Target, a polyketide synthase (possibly a single domain of it): MLSAIVVNRMEPRYADRVAGLFADLDATDFPARMGTRRRELFAFDGVYLHIQDFPDSDGLAVIDEAWRDADPRFVKICADLTPIVPPYDDTCVAHEDHIAVRSYAWEQS

Starting antibody Fv: VH: EVQLVQSGAEVKKPGSSVKVSCKASGGTFLFDSISWVRQAPGQGLEWMGGIIILFGKTNYAQKFQGRVTITADESTSTAYMELSSLRSEDTAVYYCARSYSSRSGGIDSWGQGTLVTVSS VL: NFMLTQPHSVSESPGKTVTISCTRSSGSIRSRSVYWYQQRPGSAPTTVIYRNNKRPSGVPDRFSGSIDSSSNSASLTISGLKTEDEADYYCQSAESRGFYLVFGGGTKLTVL

Structure prediction before any mutation:
Amino acid sequence: MLSAIVVNRMEPRYADRVAGLFADLDATDFPARMGTRRRELFAFDGVYLHIQDFPDSDGLAVIDEAWRDADPRFVKICADLTPIVPPYDDTCVAHEDHIAVRSYAWEQS
Amino acid sequence: EVQLVQSGAEVKKPGSSVKVSCKASGGTFLFDSISWVRQAPGQGLEWMGGIIILFGKTNYAQKFQGRVTITADESTSTAYMELSSLRSEDTAVYYCARSYSSRSGGIDSWGQGTLVTVSS
Amino acid sequence: NFMLTQPHSVSESPGKTVTISCTRSSGSIRSRSVYWYQQRPGSAPTTVIYRNNKRPSGVPDRFSGSIDSSSNSASLTISGLKTEDEADYYCQSAESRGFYLVFGGGTKLTVL
């Protein structure tokens, strides 16, 4: 199981709206086509965390391919999120700048 | 397949401005990152700046800061580069160049180039 | 900011192998992917290597890219040289974060 974590800003009042946007996306077959097995959204003090689990794939490669494929449903949710889930700070300009770097991993065998 | 088609060659006088267009087709423009790269006669490639379309975010090389403005129009899938206060050393071929998936690391498609000649 | 240094020119005979170097002045060559562009006289550049060592569709497999962390450099290798490979070659990388591309100075390849 490989997780990818996207980090952005989000005012708390948008949490339900963002959850609704993903719920609509996740009701389609798009997550299966992309390879997302699990999605969780967290908010902490204006920080937005979006966790996606990919059982069989490198999460960075899967996300990169989603941006390249540009499925209309993916394009739409990206456009809808941009005004309410802005970049973490001014140095985050490309999609890969928003993805946390894994510095340690351990798993019970 | 993404194609980038630029506006035609221009002849300009010193002190004037030029605005070059770059129309993208065959992809999803919202996810493009468009760079502008110039090449003076007999010289190498020089990055001028670019725009991340999704965020509307621009960045410019320090050499061109204050003289270059890069914009995009989503409705026409067109990016623009405007260079002001032109001088003879600005004579060059100007390329637009695309990175797909809002990536800022490299270029996967190039426009055909636009020759801008600055002469009195 | 950092610089990417390439030899000004290289030459080699048809059928042989040439390697063009691209050395990064500061920060790790591995911090961002390296791209290679081919530019024939009078033409726009085209991408021949992306993400260090990958080839776009239509680029012959005699073009390859590599990274060497110990010399902080990237290399473009062209085997089985053909006269049509005569061109200028540019490496390119980016700043570690944000949107800022850095080009090497370019290398003129002559096929004798």

The site comprised a largely hydrophobic helical patch (Trp67, Phe74, Val75, Cys78 and the adjoining loop residue Ala70), a loop running from Pro87 to Ala94, and charged residues including Asp64, Arg68, Glu96 and Asp97. Binder residues are marked HC (heavy chain) or LC (light chain) and numbered sequentially along each chain; unmarked residues belong to the target.

In the starting design, HC Phe31 lay against the hydrophobic patch, HC Arg103 and LC Arg51 formed salt bridges with Asp64, and LC Arg32 paired with Glu96 and Asp97. All structures and effects on binding were computed, not measured.

## Mutant 1: HC S102R

HC Ser102, in CDR-H3, only grazed Ala94, His95 and Glu96. Arginine was predicted to be deleterious, and the starting design remained the current lead. No reliable pose emerged, so crowding by the long side chain was only a possible explanation.

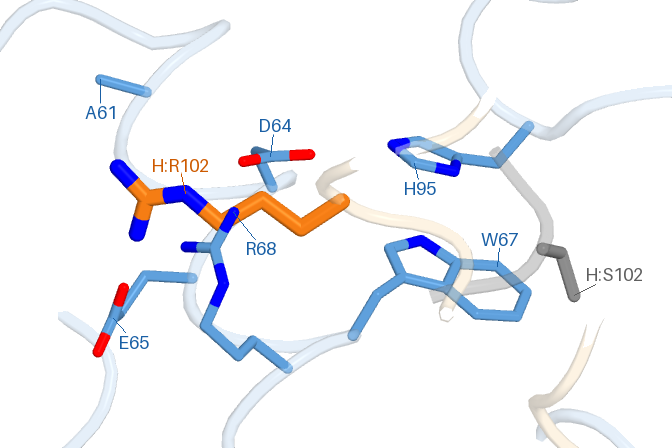
HC S102R laid onto the earlier pose near Asp64, Trp67, Arg68 and His95, with the old side chain gray, the new one orange and target residues blue. These views use one predicted model apiece and draw its polar contacts as dashes; only those that persist from model to model count as bonds in the text.

## Mutant 2: HC S102N

The same lightly engaged serine was changed to asparagine. The modelled interface improved, and this mutant became the current lead. HC Asn102 packed against Trp67, although HC Arg103 lost its packing on Asp64. A modestly longer, neutral side chain probably reached the indole ring without crowding the site.

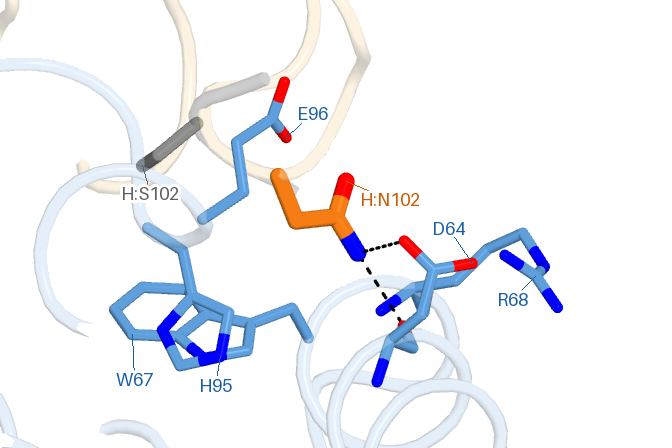
HC S102N with Asp64, Trp67, Arg68, His95 and Glu96.

## Mutant 3: HC L54F

HC Leu54, in CDR-H2, rested against Trp67. Phenylalanine was predicted to diminish binding sharply and was not kept. The complex could not be modelled with confidence, but a rigid ring may have been too large for the space that leucine occupied.

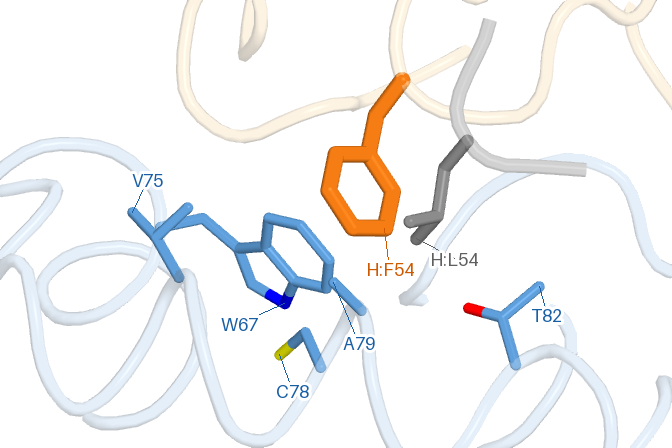
HC L54F with Trp67, Val75, Cys78, Ala79 and Thr82.

## Mutant 4: HC F31K

HC Phe31, in CDR-H1, contacted Trp67, Ala70, Phe74, Val75 and Cys78. With lysine in its place, the modelled interface deteriorated severely, and the current lead stood. The pose was uncertain, though putting a charge against this nonpolar patch would be expected to carry a high desolvation cost.

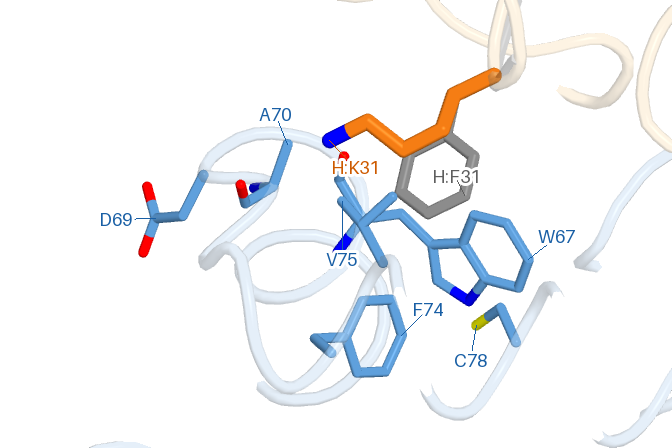
HC F31K laid onto the earlier pose near Trp67, Ala70, Phe74, Val75 and Cys78.

## Mutant 5: HC N102Y and LC R97S

HC Asn102 lay against Trp67, while LC Arg97, in CDR-L3, formed a salt bridge with Asp89 and both packed on and hydrogen-bonded to Thr91. The pair of mutations was predicted to be deleterious and was dropped.

HC Tyr102 still met Trp67, but LC Ser97 made no lasting contact. The pose shifted: HC Phe31 exchanged Ala70 and Phe74 for Ala79, HC Thr28 left Ala70, and HC Tyr100 gained contact with Asp64. The bulkier ring, the lost arginine or both could have been responsible.

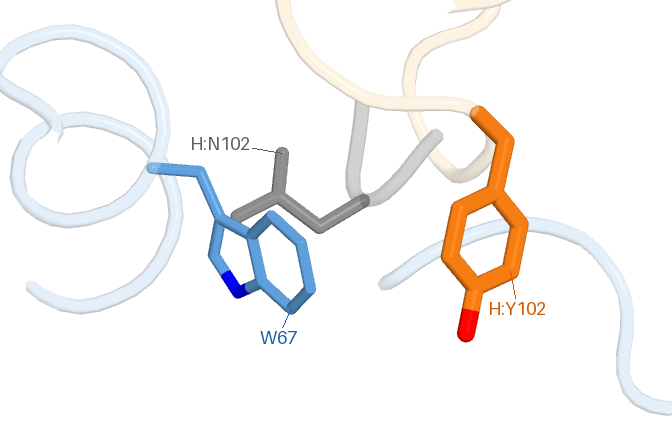
HC N102Y beside Trp67, with the old binder laid onto the new pose.

## Mutant 6: LC F99R

LC Phe99, in CDR-L3, made only marginal contact with Val93. Arginine was predicted to be strongly deleterious and was not retained. There was no dependable pose, and so slight a contact did not explain the effect. The ring may have supported the neighbouring binder loops.

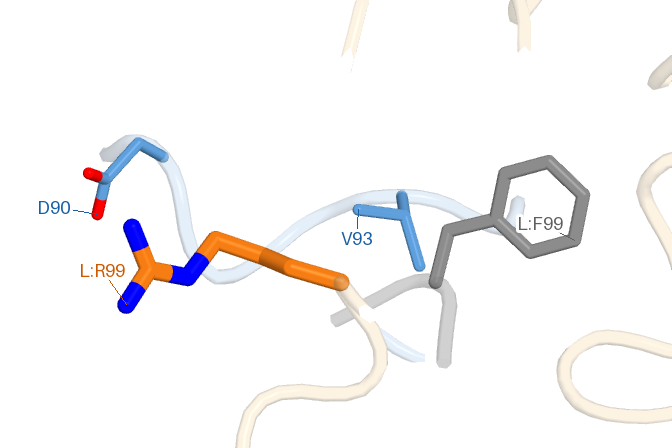
LC F99R with Asp90 and Val93.

## Mutant 7: HC F55Y

HC Phe55, in CDR-H2, sat against Thr82 and Pro87. Tyrosine was predicted to boost binding and joined HC S102N in the current lead.

The ring kept both partners. Elsewhere, HC Ser104 gained packing on Val93, and LC Arg32 gained a hydrogen bond to the Thr91 backbone and a salt bridge with Asp97, while HC Asn102 lost Trp67. No new contact of the hydroxyl explained the gain, which may have reflected small adjustments across the interface.

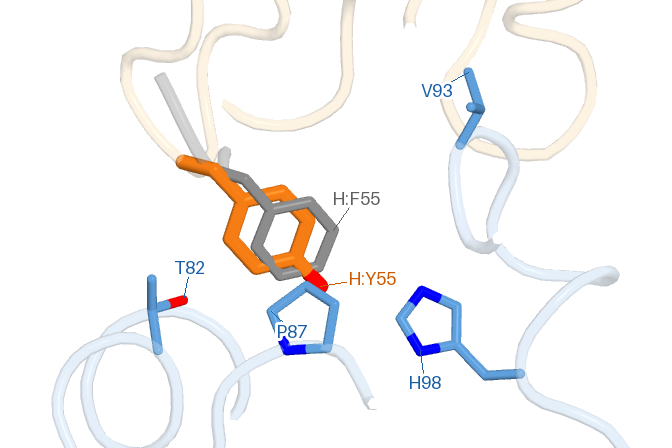
HC F55Y with Thr82, Pro87, Val93 and His98.

## Mutant 8: HC Y55Q and HC S104P

HC Tyr55 contacted Thr82 and Pro87, and HC Ser104, in CDR-H3, touched Val93 and hydrogen-bonded to the Ala94 backbone. Together, the mutations were predicted to be beneficial, and both entered the current lead.

HC Gln55 only brushed Thr82 and Pro87, whereas HC Pro104 packed against Val93 and Ala94. HC Asn102 regained Trp67 and formed a main-chain hydrogen bond with His95, HC Ser101 gained Arg68, and LC Phe99 lost Val93. Proline may have held CDR-H3 in a favorable shape, but neither mutation was tested alone.

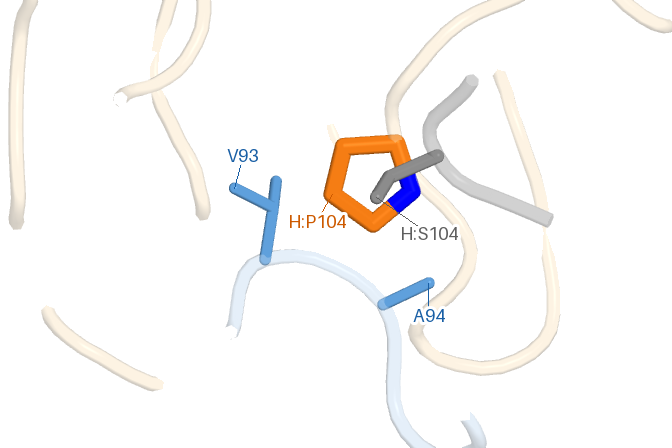
HC S104P with Val93 and Ala94.

## Mutant 9: HC N102S and LC G98I

HC Asn102 packed against Trp67 and His95 and shared a backbone hydrogen bond with the latter; LC Gly98, in CDR-L3, shared one with Asp90. The modelled interface deteriorated, and neither mutation was kept.

HC Ser102 retained the packing and hydrogen-bonded to Asp64, and LC Ile98 scarcely reached Val93. Both backbone bonds disappeared, as did the contacts of HC Arg103 with Ala94 and His95. These losses probably outweighed the gains. The result agreed with the earlier preference for HC Asn102 over serine, but isoleucine's share was unresolved.

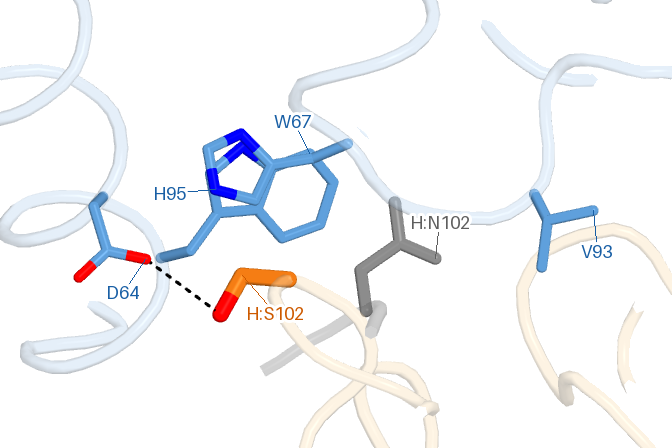
HC N102S with Asp64, Trp67, Val93 and His95.

## Mutant 10: HC F31M

HC Phe31, still spanning Trp67, Ala70, Phe74, Val75 and Cys78, was replaced by methionine. This was predicted to diminish binding greatly, leaving the current lead unchanged. HC Met31 reached Trp67, Phe74 and Val75 but missed Ala70 and Cys78. A flexible hydrophobic chain apparently could not substitute for the broad ring.

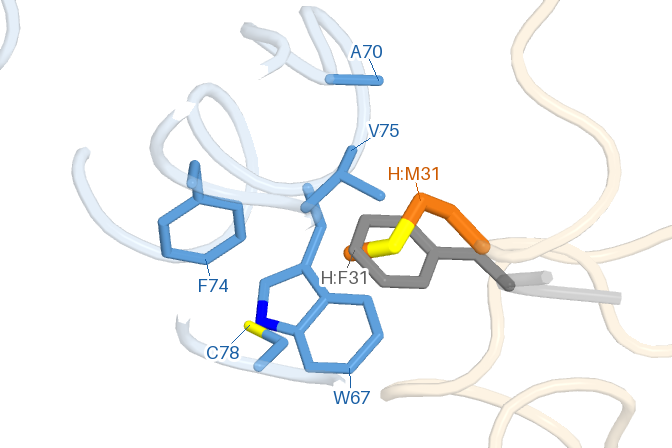
HC F31M with Trp67, Ala70, Phe74, Val75 and Cys78.

## Mutant 11: HC F31L

Leucine replaced HC Phe31 on the same patch. The modelled interface deteriorated markedly, and the mutation was discarded. HC Leu31 kept Trp67, Ala70 and Val75 but lost Phe74 and Cys78. As with methionine, incomplete coverage of the patch was the likely cause.

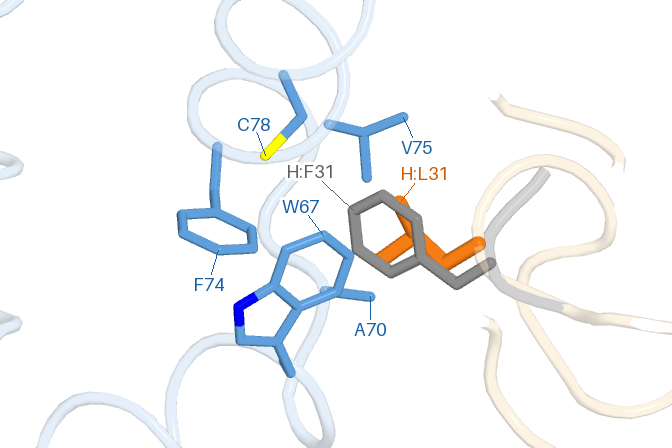
HC F31L with Trp67, Ala70, Phe74, Val75 and Cys78.

## Mutant 12: HC S101Y

HC Ser101, in CDR-H3, lay against Trp67 and Arg68. Tyrosine was predicted to be neutral, so serine stayed. HC Tyr101 touched the same residues, suggesting that the position had room for a ring but offered it little extra.

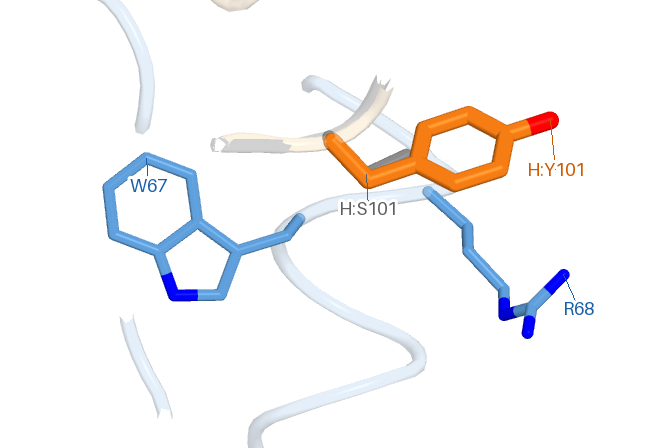
HC S101Y with Trp67 and Arg68.

## Mutant 13: HC S101D and LC R97K

HC Ser101 contacted Trp67 and Arg68, while LC Arg97 now packed against Asp90 and Thr91 and formed a salt bridge with Asp90. The combination was predicted to diminish binding and was not carried forward.

HC Asp101 formed a salt bridge with Arg68 and a backbone hydrogen bond to His95, but left Trp67. LC Lys97 kept only Thr91, LC Arg32 lost its bridge to Asp97, and HC Arg103 approached the like-charged Arg68. The new ion pair apparently did not offset these changes, though neither mutation could be singled out.

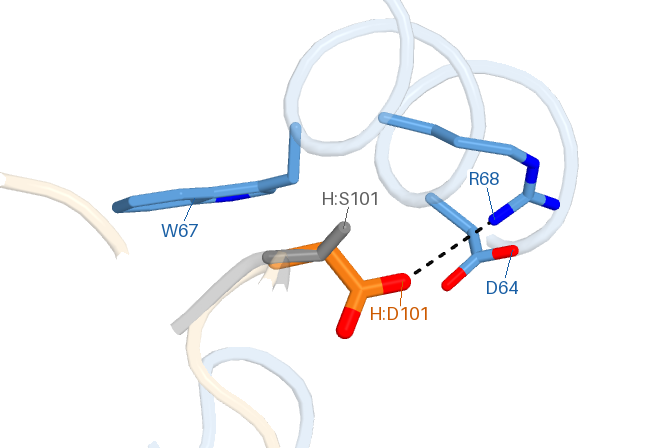
HC S101D with Asp64, Trp67 and Arg68.

## Mutant 14: HC F31M and HC Q55F

HC Phe31 covered the hydrophobic patch, and HC Gln55 lightly touched Thr82 and Pro87. The double mutation was predicted to be highly deleterious, and the current lead was retained. No trustworthy pose was obtained. HC F31M had caused a large decline alone and was probably the main contributor.

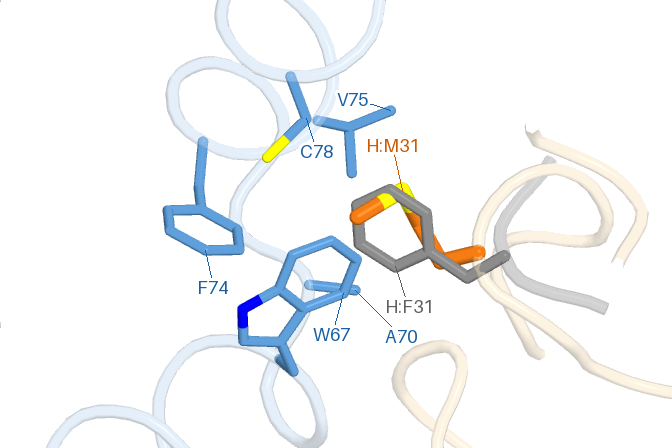
HC F31M with Trp67, Ala70, Phe74, Val75 and Cys78.

## Mutant 15: HC S101R

Arginine replaced HC Ser101 beside Trp67 and Arg68. The modelled interface deteriorated, and serine was kept. HC Arg101 maintained both contacts but placed its charge near Arg68, and HC Arg103 lost its hydrogen bond to His95. Because tyrosine had been tolerated, repulsion was a likelier cause than size.

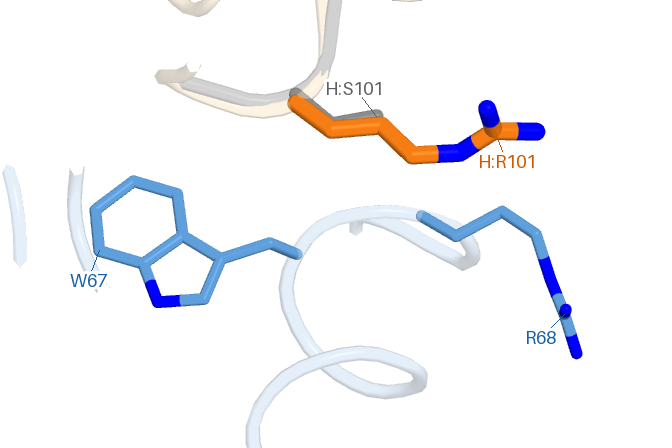
HC S101R with Trp67 and Arg68.

## Overall ranking and site preferences

Mutant 8 was the best design, carrying HC F55Q, HC S102N and HC S104P relative to the start. Its interface was predicted with confidence and ranked far above the starting one.

Final sequence: VH: EVQLVQSGAEVKKPGSSVKVSCKASGGTFLFDSISWVRQAPGQGLEWMGGIIILQGKTNYAQKFQGRVTITADESTSTAYMELSSLRSEDTAVYYCARSYSNRPGGIDSWGQGTLVTVSS VL: NFMLTQPHSVSESPGKTVTISCTRSSGSIRSRSVYWYQQRPGSAPTTVIYRNNKRPSGVPDRFSGSIDSSSNSASLTISGLKTEDEADYYCQSAESRGFYLVFGGGTKLTVL

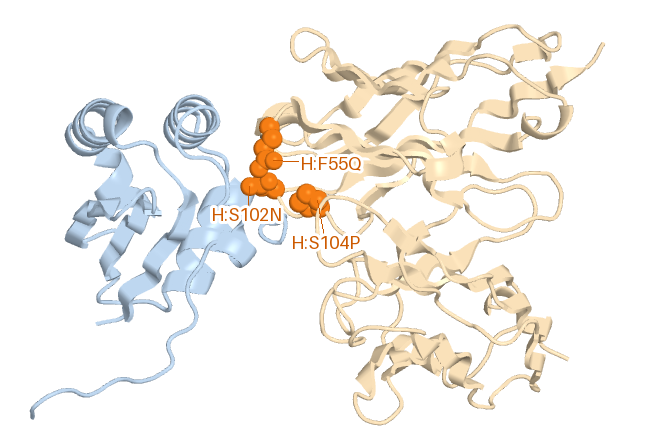
The whole final complex, with the target pale blue, the binder pale orange and the side chains that differ from the start as orange spheres.

The predictions favored a hydrophobic anchor on the helical patch: phenylalanine at HC 31, supported by leucine at HC 54 against Trp67 and Cys78. In CDR-H3, they favored an uncharged residue at HC 101 and asparagine at HC 102, against Trp67 and His95. Proline at HC 104, on Val93 and Ala94, was favored together with glutamine at HC 55, a pairing that needed no ring in the latter position.

The acidic residues were met by arginines in the best model: HC Arg103 with Asp64 and Glu96, LC Arg32 with Asp97, and LC Arg97 with Asp90, beside the backbone hydrogen bond of LC Gly98. Support for these came only from modelled contacts and, for LC 97 and LC 98, double mutants.

The predictions argued against aliphatic or charged replacements for HC Phe31, phenylalanine at HC 54, and arginine at HC 101, HC 102 or LC 99. Despite the acidic site, added positive charge was disfavored wherever it was tried.